Designing a minibinder against a Clostridium hemerythrin-like metal-binding protein

Our target has this sequence: MSLRWDDKLLIGVENVDKQHKELFNYLDKFLSAVKEGKGKQEIENALNFLEDYTIKHFHDEEEIQKRYRYPRMNEQCKQHEAFKKELKDLRSGFEDIGASVLLALNVQNKMVNWVKNHISTLDRDLGEYIKNKK

Our starting binder, 72 residues long, has this one: MTALEEFLEDMGDNKDLVAEAVQAYIDEVRENPDKRKVRYQRRLLFSLLRDIRGDIPEDYEEFLRNYAKELQ

Computed backbone of the complex, before any changes:
Amino acid sequence: MSLRWDDKLLIGVENVDKQHKELFNYLDKFLSAVKEGKGKQEIENALNFLEDYTIKHFHDEEEIQKRYRYPRMNEQCKQHEAFKKELKDLRSGFEDIGASVLLALNVQNKMVNWVKNHISTLDRDLGEYIKNKK
Amino acid sequence: MTALEEFLEDMGDNKDLVAEAVQAYIDEVRENPDKRKVRYQRRLLFSLLRDIRGDIPEDYEEFLRNYAKELQ
Repeated sequence: MSLRWDDKLLIGVENVDKQHKELFNYLDKFLSAVKEGKGKQEIENALNFLEDYTIKHFHDEEEIQKRYRYPRMNEQCKQHEAFKKELKDLRSGFEDIGASVLLALNVQNKMVNWVKNHISTLDRDLGEYIKNKK
Repeated sequence: MTALEEFLEDMGDNKDLVAEAVQAYIDEVRENPDKRKVRYQRRLLFSLLRDIRGDIPEDYEEFLRNYAKELQ
């Protein structure tokens, strides 16, 4: 399945919205590589990019939260750490067992829905908070 | 109706996704019968099922374990 960006996910903070689109792009590349039966190195490269970008995005977003003294910053951090743990579990499984269609389906269902929910709830709240600080 | 078909019908709107996941699990077990790999793939399947349905009844877990054994 191809992961598609939905404009309903926009929170109104341009740099964050751009990074959310890129996160979806990296997730889609990983899922596609696994489902298309790409070689182990190509799948690992896609996972590397996803992991690296996730760390960058969460760091940048947390810096925005600090800048605006976002009151739900601890809650945001907890969700970010939970997602990083899911990525670590994904990598451990990939290194141990290799890629499989079932792994891709699990990632598609669990991680994509998590990202959509996180953006639509806490990240949207952050965007509204920033807008009201103008 | 087979036991598998009854299980899938109980999944409602998620029937197609669950059917795809069960089939992927069966295919992987057949291609890679190593006990450690099978255990990990089973863990992936049940993680997906719990995300879809929440609580998975204990008899469904036993059914899926036994179903995979019967196909090996």

The site is a mostly helical stretch of the target, from Gly93 to Lys110. It offers nonpolar side chains at Ile97, Val101, Leu102, Leu103 and Leu105, among polar ones at Asp96, Ser100, Asn106, Asn109 and Lys110. The binder lays its first and second helices against this surface.

Every structure and outcome here reflects a computed view of the interface, with nothing measured in a laboratory. In each round, a script makes replacements in the template, meaning the best binder so far.

1. We begin with aspartate 51 to alanine, in the second helix, where Asp51 rests against target Lys110. The replacement is predicted to be neutral, so the template stays. Alanine still touches Lys110, suggesting that the acidic group adds little in this setting. Elsewhere, binder Arg36 loses its salt bridge to target Asp96 at no evident cost.

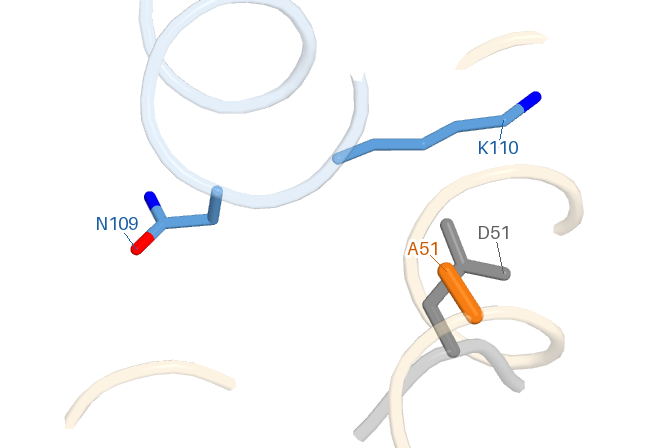
Aspartate 51 (gray) to alanine (orange), with target Asn109 and Lys110 in blue. Each close-up shows one of several predicted models, with close polar atoms joined by dashes; the text follows the consensus of the predictions, so the two can differ.

2. Next come lysine 37 to valine and glutamine 41 to threonine, both in the second helix. Lys37 lies against target Ile97, and Gln41 hydrogen-bonds to target Ser100. The pair is predicted to diminish binding. Valine keeps the Ile97 contact, but threonine loses the hydrogen bond. Both are also beta-branched, a shape that helices tend to disfavor, which may contribute.

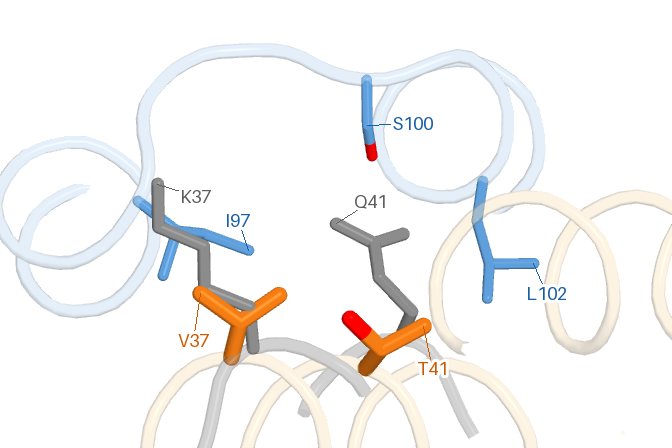
Glutamine 41 to threonine and lysine 37 to valine, with target Ile97, Ser100 and Leu102.

3. This round combines tyrosine 25 to phenylalanine, arginine 36 to leucine and leucine 44 to threonine. From the first helix, Tyr25 touches target Leu102. From the second, Arg36 pairs with target Asp96, and Leu44 nestles among target Leu102, Leu103 and Asn106. The combination is predicted to be strongly deleterious, and no reliable bound structure emerges. A small polar threonine may fill Leu44's central place poorly, though its effect is not isolated.

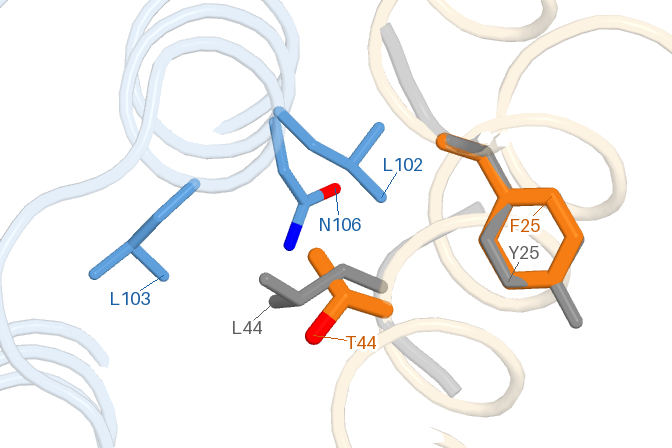
Leucine 44 to threonine and tyrosine 25 to phenylalanine, with target Leu102, Leu103 and Asn106.

4. Now we have alanine 21 to isoleucine, alanine 24 to threonine and aspartate 51 to asparagine. In the first helix, Ala21 grazes target Leu102 and Leu105, and Ala24 fits against target Val101 and Leu102. Asp51 meets target Lys110. The variant is inferior by the score. Thr24 also reaches target Leu105, and binder Glu28 gains hydrogen bonds around target Ser100, but binder Arg36 and Gln41 lose their polar links. The added bulk may shift how the helices sit.

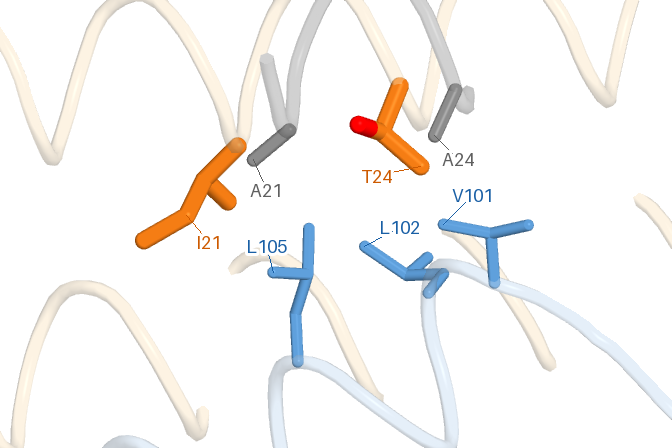
Alanine 24 to threonine and alanine 21 to isoleucine, with target Val101, Leu102 and Leu105.

5. Consider tyrosine 25 to asparagine, glutamate 28 to phenylalanine and glutamine 41 to aspartate. Tyr25 contacts target Leu102, and the other two contact target Ser100. Together they are predicted to be neutral, and the template is unchanged. Phe28 keeps the contact with Ser100, and Asp41 the hydrogen bond. Asn25 largely lets go of Leu102, while binder Asp41 and Leu45 close against it, perhaps compensating.

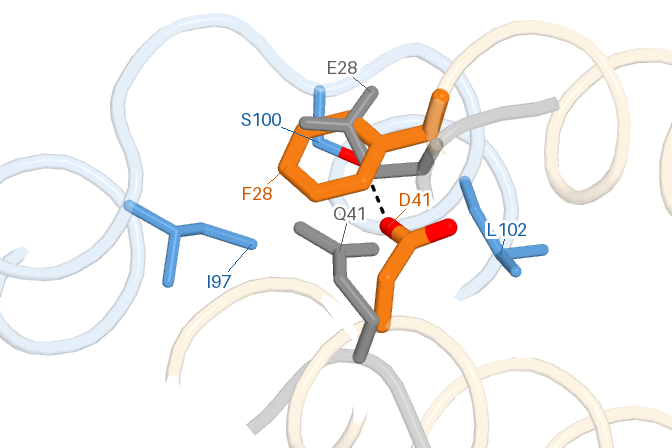
Glutamine 41 to aspartate and glutamate 28 to phenylalanine, with target Ile97, Ser100 and Leu102.

6. Here the replacements are leucine 17 to alanine, leucine 45 to valine and isoleucine 52 to glutamine. Leu17, in the first helix, leans on target Asn109. In the second, Leu45 brushes target Leu102 and Ile52 brushes Asn109. The set is predicted to diminish binding sharply, leaving the binder's placement uncertain. Each replacement removes nonpolar surface, which may support the binder's own fold as well as the interface.

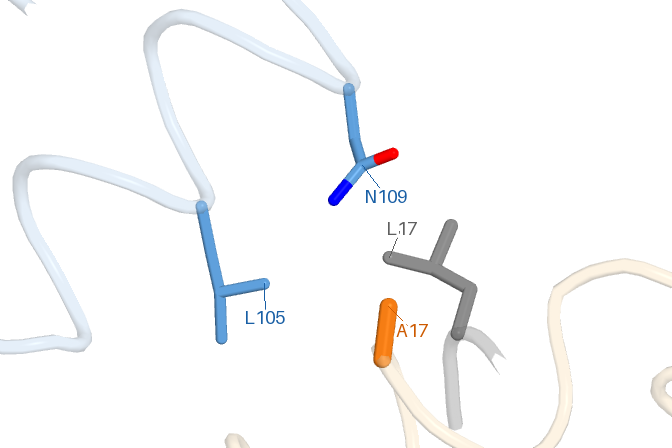
Leucine 17 to alanine, with target Leu105 and Asn109.

7. We turn to alanine 24 to leucine and tyrosine 40 to phenylalanine. Ala24 faces target Val101 and Leu102, while Tyr40, in the second helix, covers target Gly93 and Ile97. By the score this variant is far inferior, with no dependable pose to inspect. Leucine may be too large for the space, or the tyrosine hydroxyl may matter.

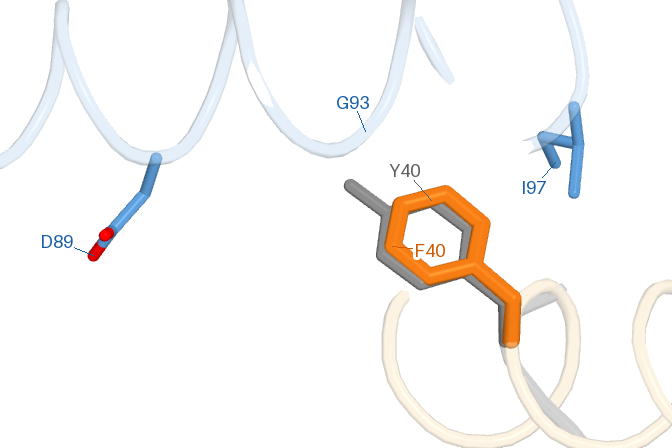
Tyrosine 40 to phenylalanine, with target Asp89, Gly93 and Ile97.

8. Leucine 44 to proline comes alone. Leu44 sits among target Leu102, Leu103 and Asn106, and its backbone hydrogen-bonds to Asn106. The replacement is predicted to be severely deleterious, and the complex cannot be modelled with confidence. Proline both removes the leucine's bulk and tends to break helices, so either effect could be responsible.

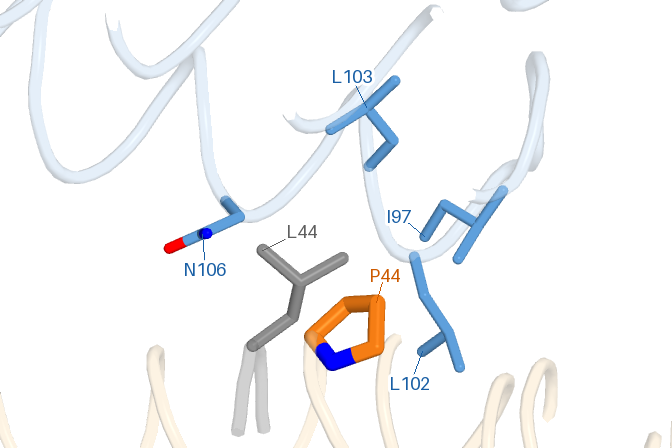
Leucine 44 to proline, with target Ile97, Leu102, Leu103 and Asn106.

9. Along the second helix we have leucine 44 to valine, leucine 45 to phenylalanine and leucine 48 to lysine. Leu44 presses on target Leu102 and its neighbors, Leu45 skims Leu102, and Leu48 meets target Asn109. These are predicted to diminish binding greatly, and no credible arrangement appears. Reshaping this row of leucines and inserting a charge probably spoils a continuous nonpolar face.

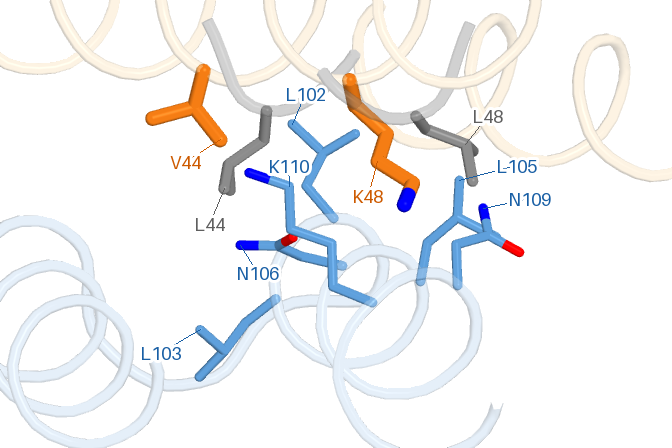
Leucine 48 to lysine and leucine 44 to valine, with target Leu102, Leu103, Asn106 and Asn109.

10. Next are leucine 17 to phenylalanine, tyrosine 25 to arginine and leucine 45 to methionine. Leu17 touches target Asn109, while Tyr25 and, faintly, Leu45 touch target Leu102. The result is far inferior by the score, and its pose is too uncertain to interpret. Crowding at position 17 and a charge beside Leu102 are both possible causes.

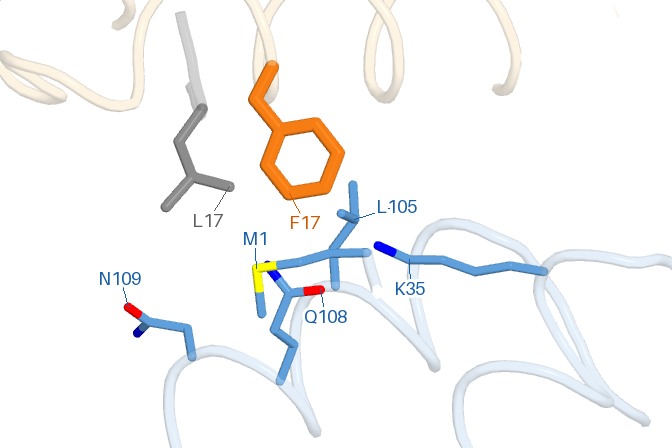
Leucine 17 to phenylalanine, overlaid on the template's pose, with target Leu105, Gln108 and Asn109.

11. Take leucine 48 to asparagine and aspartate 51 to tyrosine, where the old residues touch target Asn109 and Lys110, respectively. The pair is predicted to be deleterious. Yet Asn48 hydrogen-bonds to target Asn106 and Asn109, and Tyr51 reaches as far as target Asn113. Meanwhile binder Leu44 loses its backbone hydrogen bond and Arg36 its salt bridge. The new contacts may not repay those losses and the cost of burying a polar amide.

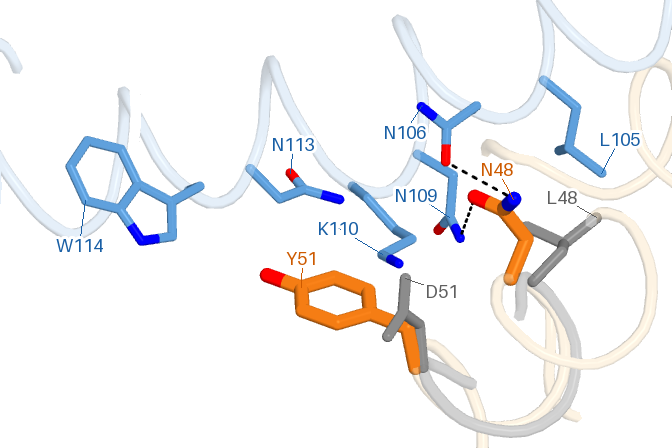
Leucine 48 to asparagine and aspartate 51 to tyrosine, with target Asn106, Asn109, Lys110 and Asn113.

12. Aspartate 55 to glutamine alters a second-helix residue with no lasting target contact. It is predicted to be beneficial, and this variant becomes the template. Gln55 makes no lasting contact either. Binder Asp51 gains a hydrogen bond to target Asn109, while binder Ser47 loses one to target Lys110. That exchange does not clearly explain the gain, though glutamine's greater preference for helices might.

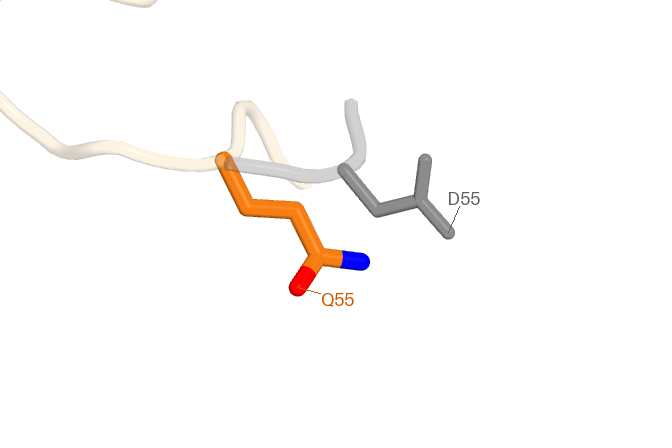
Aspartate 55 to glutamine, with no target residue near enough to draw.

13. Now come glutamate 28 to alanine and leucine 45 to tyrosine. In this template Glu28 only grazes target Ser100, and Leu45 only grazes target Leu102. The variant is inferior by the score. Ala28 loses touch with the target, Tyr45 settles against Leu102, and binder Asp51 gives up its bond to target Asn109. Other contacts appear, including a salt bridge from binder Glu20 to target Lys35, so the cause is unclear.

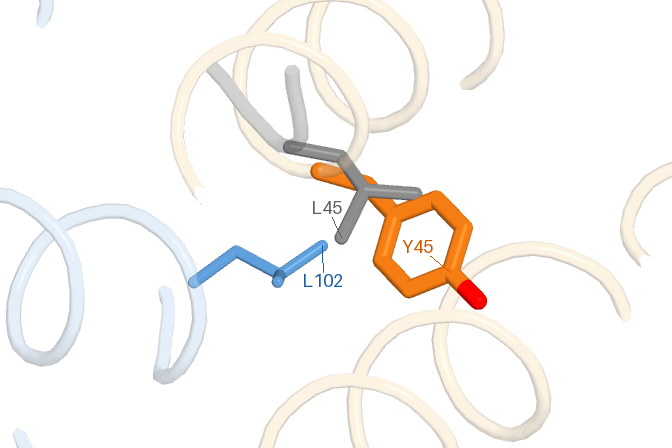
Leucine 45 to tyrosine, with target Leu102.

14. This round pairs glutamate 20 to aspartate with lysine 37 to glutamine. Glu20, in the first helix, lies along target Leu105, and Lys37 along target Ile97. The replacements are predicted to diminish binding. Gln37 keeps its contact, but the shorter Asp20 hardly reaches Leu105, and binder Asp51 loses its polar links to target Asn109 and Lys110. Long charged side chains may be useful here partly for their carbon stems.

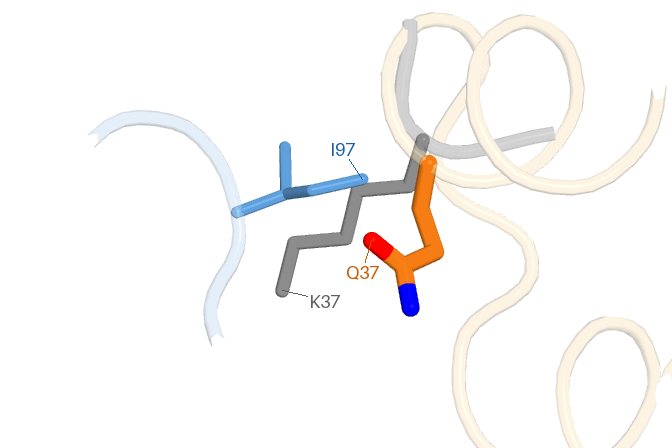
Lysine 37 to glutamine, with target Ile97.

15. We move to tyrosine 40 to glutamate and leucine 44 to alanine. Tyr40 covers target Gly93 and Ile97, and Leu44 contacts target Leu102, Leu103 and Asn106. The pair is predicted to be highly deleterious, with no trustworthy docking. A charged group and a lone methyl probably cannot cover this largely nonpolar surface as the ring and leucine do.

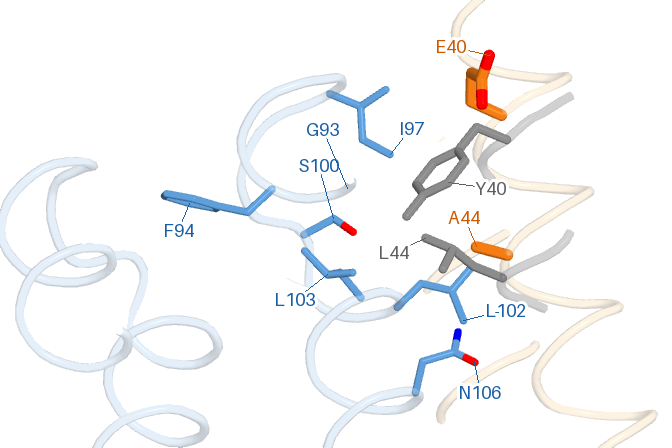
Leucine 44 to alanine and tyrosine 40 to glutamate, with target Gly93, Ile97, Leu102, Leu103 and Asn106.

16. Here we have aspartate 10 to glutamate, glutamine 41 to asparagine and proline 57 to glutamate. Gln41 hydrogen-bonds to target Ser100, while Asp10 in the first helix and Pro57 in the second have no regular target partner. The set is predicted to boost binding, and all three enter the template. Glu10 forms a salt bridge with target Lys116, and binder Gln55 hydrogen-bonds to target Asn117, although Asn41 loses the Ser100 bond. Glu57 stays clear of the target, but removing proline may steady the helix. We cannot apportion the credit.

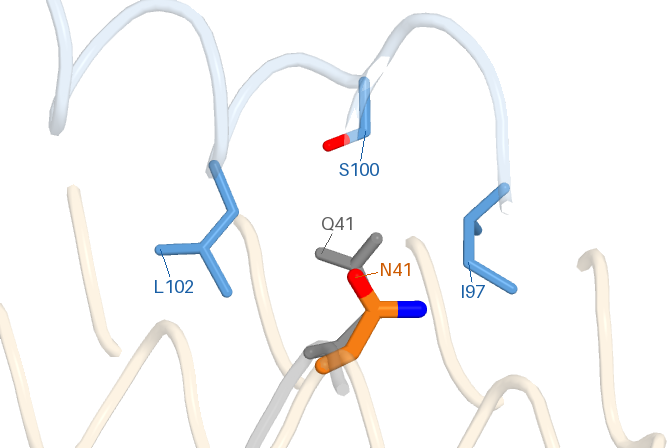
Glutamine 41 to asparagine, with target Ile97, Ser100 and Leu102.

17. In the first helix come glutamate 10 to aspartate and aspartate 13 to tyrosine. Glu10 pairs with target Lys116, and Asp13 just brushes target Met1. This variant is superior by the score and takes over as the template. Asp10 keeps the salt bridge and adds a hydrogen bond to the Met1 backbone. Tyr13 hydrogen-bonds to target Gln108 and rests on target Val112, while binder Leu17 gains contact with target Leu105 and Asn109. A ring with a hydroxyl seems well suited to this mixed patch, though neither replacement is tested alone.

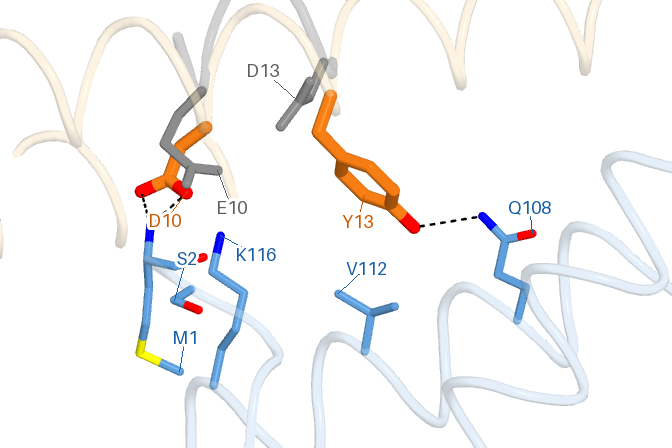
Glutamate 10 to aspartate and aspartate 13 to tyrosine, with target Met1, Gln108, Val112 and Lys116.

18. Next are tyrosine 25 to isoleucine and leucine 44 to phenylalanine. Both old residues touch target Leu102, and Leu44 also meets target Leu103 and Asn106. The pair is predicted to diminish binding drastically, and the binder finds no convincing position. Both new side chains are nonpolar, which suggests that shape matters here as well as hydrophobicity.

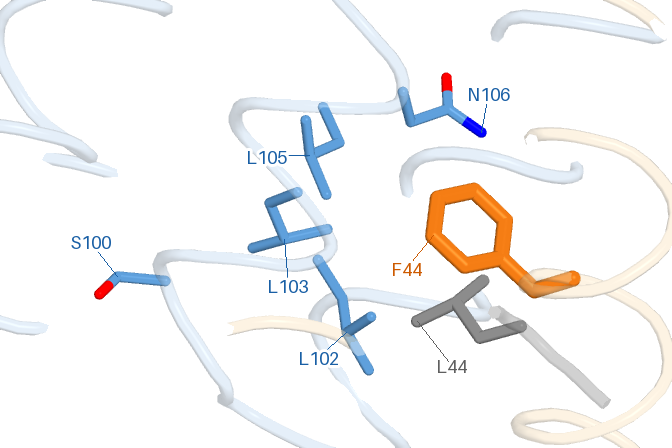
Leucine 44 to phenylalanine, with target Leu102, Leu103, Leu105 and Asn106.

19. Consider glutamate 6 to arginine, aspartate 10 to asparagine and proline 33 to glycine. From the first helix, Glu6 and Asp10 hydrogen-bond to the backbone of target Met1, and Asp10 pairs with target Lys116. Pro33 is a loop residue without a regular target contact. The set is predicted to be neutral, so the template stands. Those polar links disappear, but binder Tyr13 now touches Met1, and binder Lys37 and Asn41 hydrogen-bond to the target's Ala99 backbone and Ser100, respectively, possibly making up the difference.

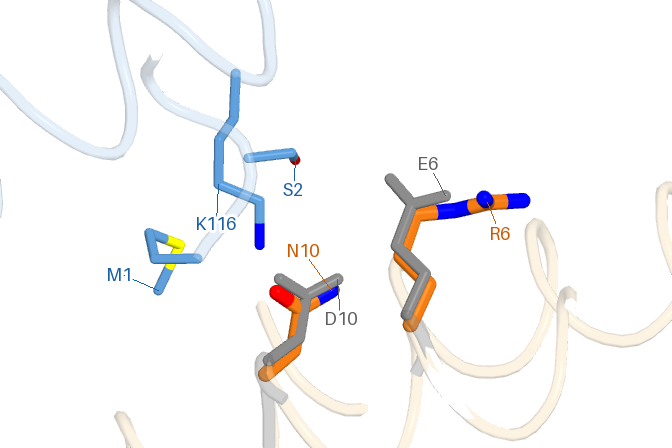
Aspartate 10 to asparagine and glutamate 6 to arginine, with target Met1, Ser2 and Lys116.

The best design overall comes from round 17: MTALEEFLEDMGYNKDLVAEAVQAYIDEVRENPDKRKVRYNRRLLFSLLRDIRGQIEEDYEEFLRNYAKELQ

It differs from the start by aspartate 13 to tyrosine, glutamine 41 to asparagine, aspartate 55 to glutamine and proline 57 to glutamate, position 10 having returned to aspartate. It is far superior to the start by the score, and its interface is predicted with confidence.

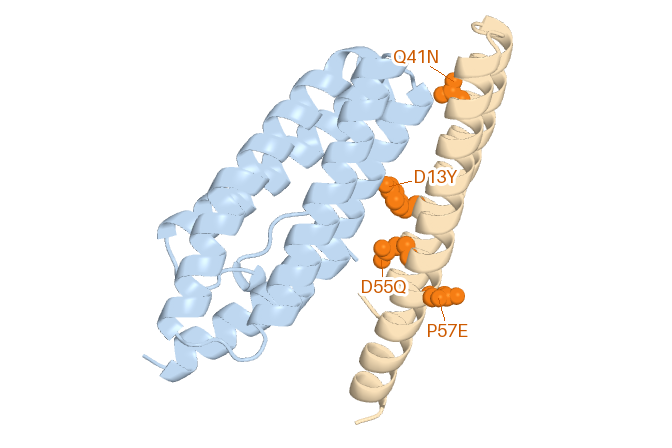
The final complex, with the target pale blue, the binder pale orange and the side chains that differ from the start as orange spheres.

So what does this target want from a binder? The predictions favor a closely fitted nonpolar center. Binder Leu44 sits among target Leu102, Leu103 and Asn106, supported by leucines at binder positions 17, 45 and 48. A small Ala24 faces target Val101 and Leu102, while the ring of Tyr40 and the long Lys37 cover target Ile97. Most of this evidence comes from combined replacements, so the individual preferences are inferences.

Around that center, the predictions favor extending the interface with a tyrosine at binder position 13 against target Gln108 and Val112, and with helix-friendly residues at 55 and 57, where Gln55 reaches target Asn113 and Asn117. Complementary charges line the rim: binder Arg36 meets target Asp96, binder Asp51 meets target Lys110, and binder Asp10 and Asp59 meet target Lys116. Several peripheral contacts appear negotiable, since binder positions 6, 10, 25, 28, 41 and 51 all change in neutral rounds.

The predictions disfavor variants that put proline, a smaller side chain or an aromatic ring at position 44, a polar or charged group at 48, or extra bulk at 24. They also disfavor giving up that nonpolar center for additional hydrogen bonds.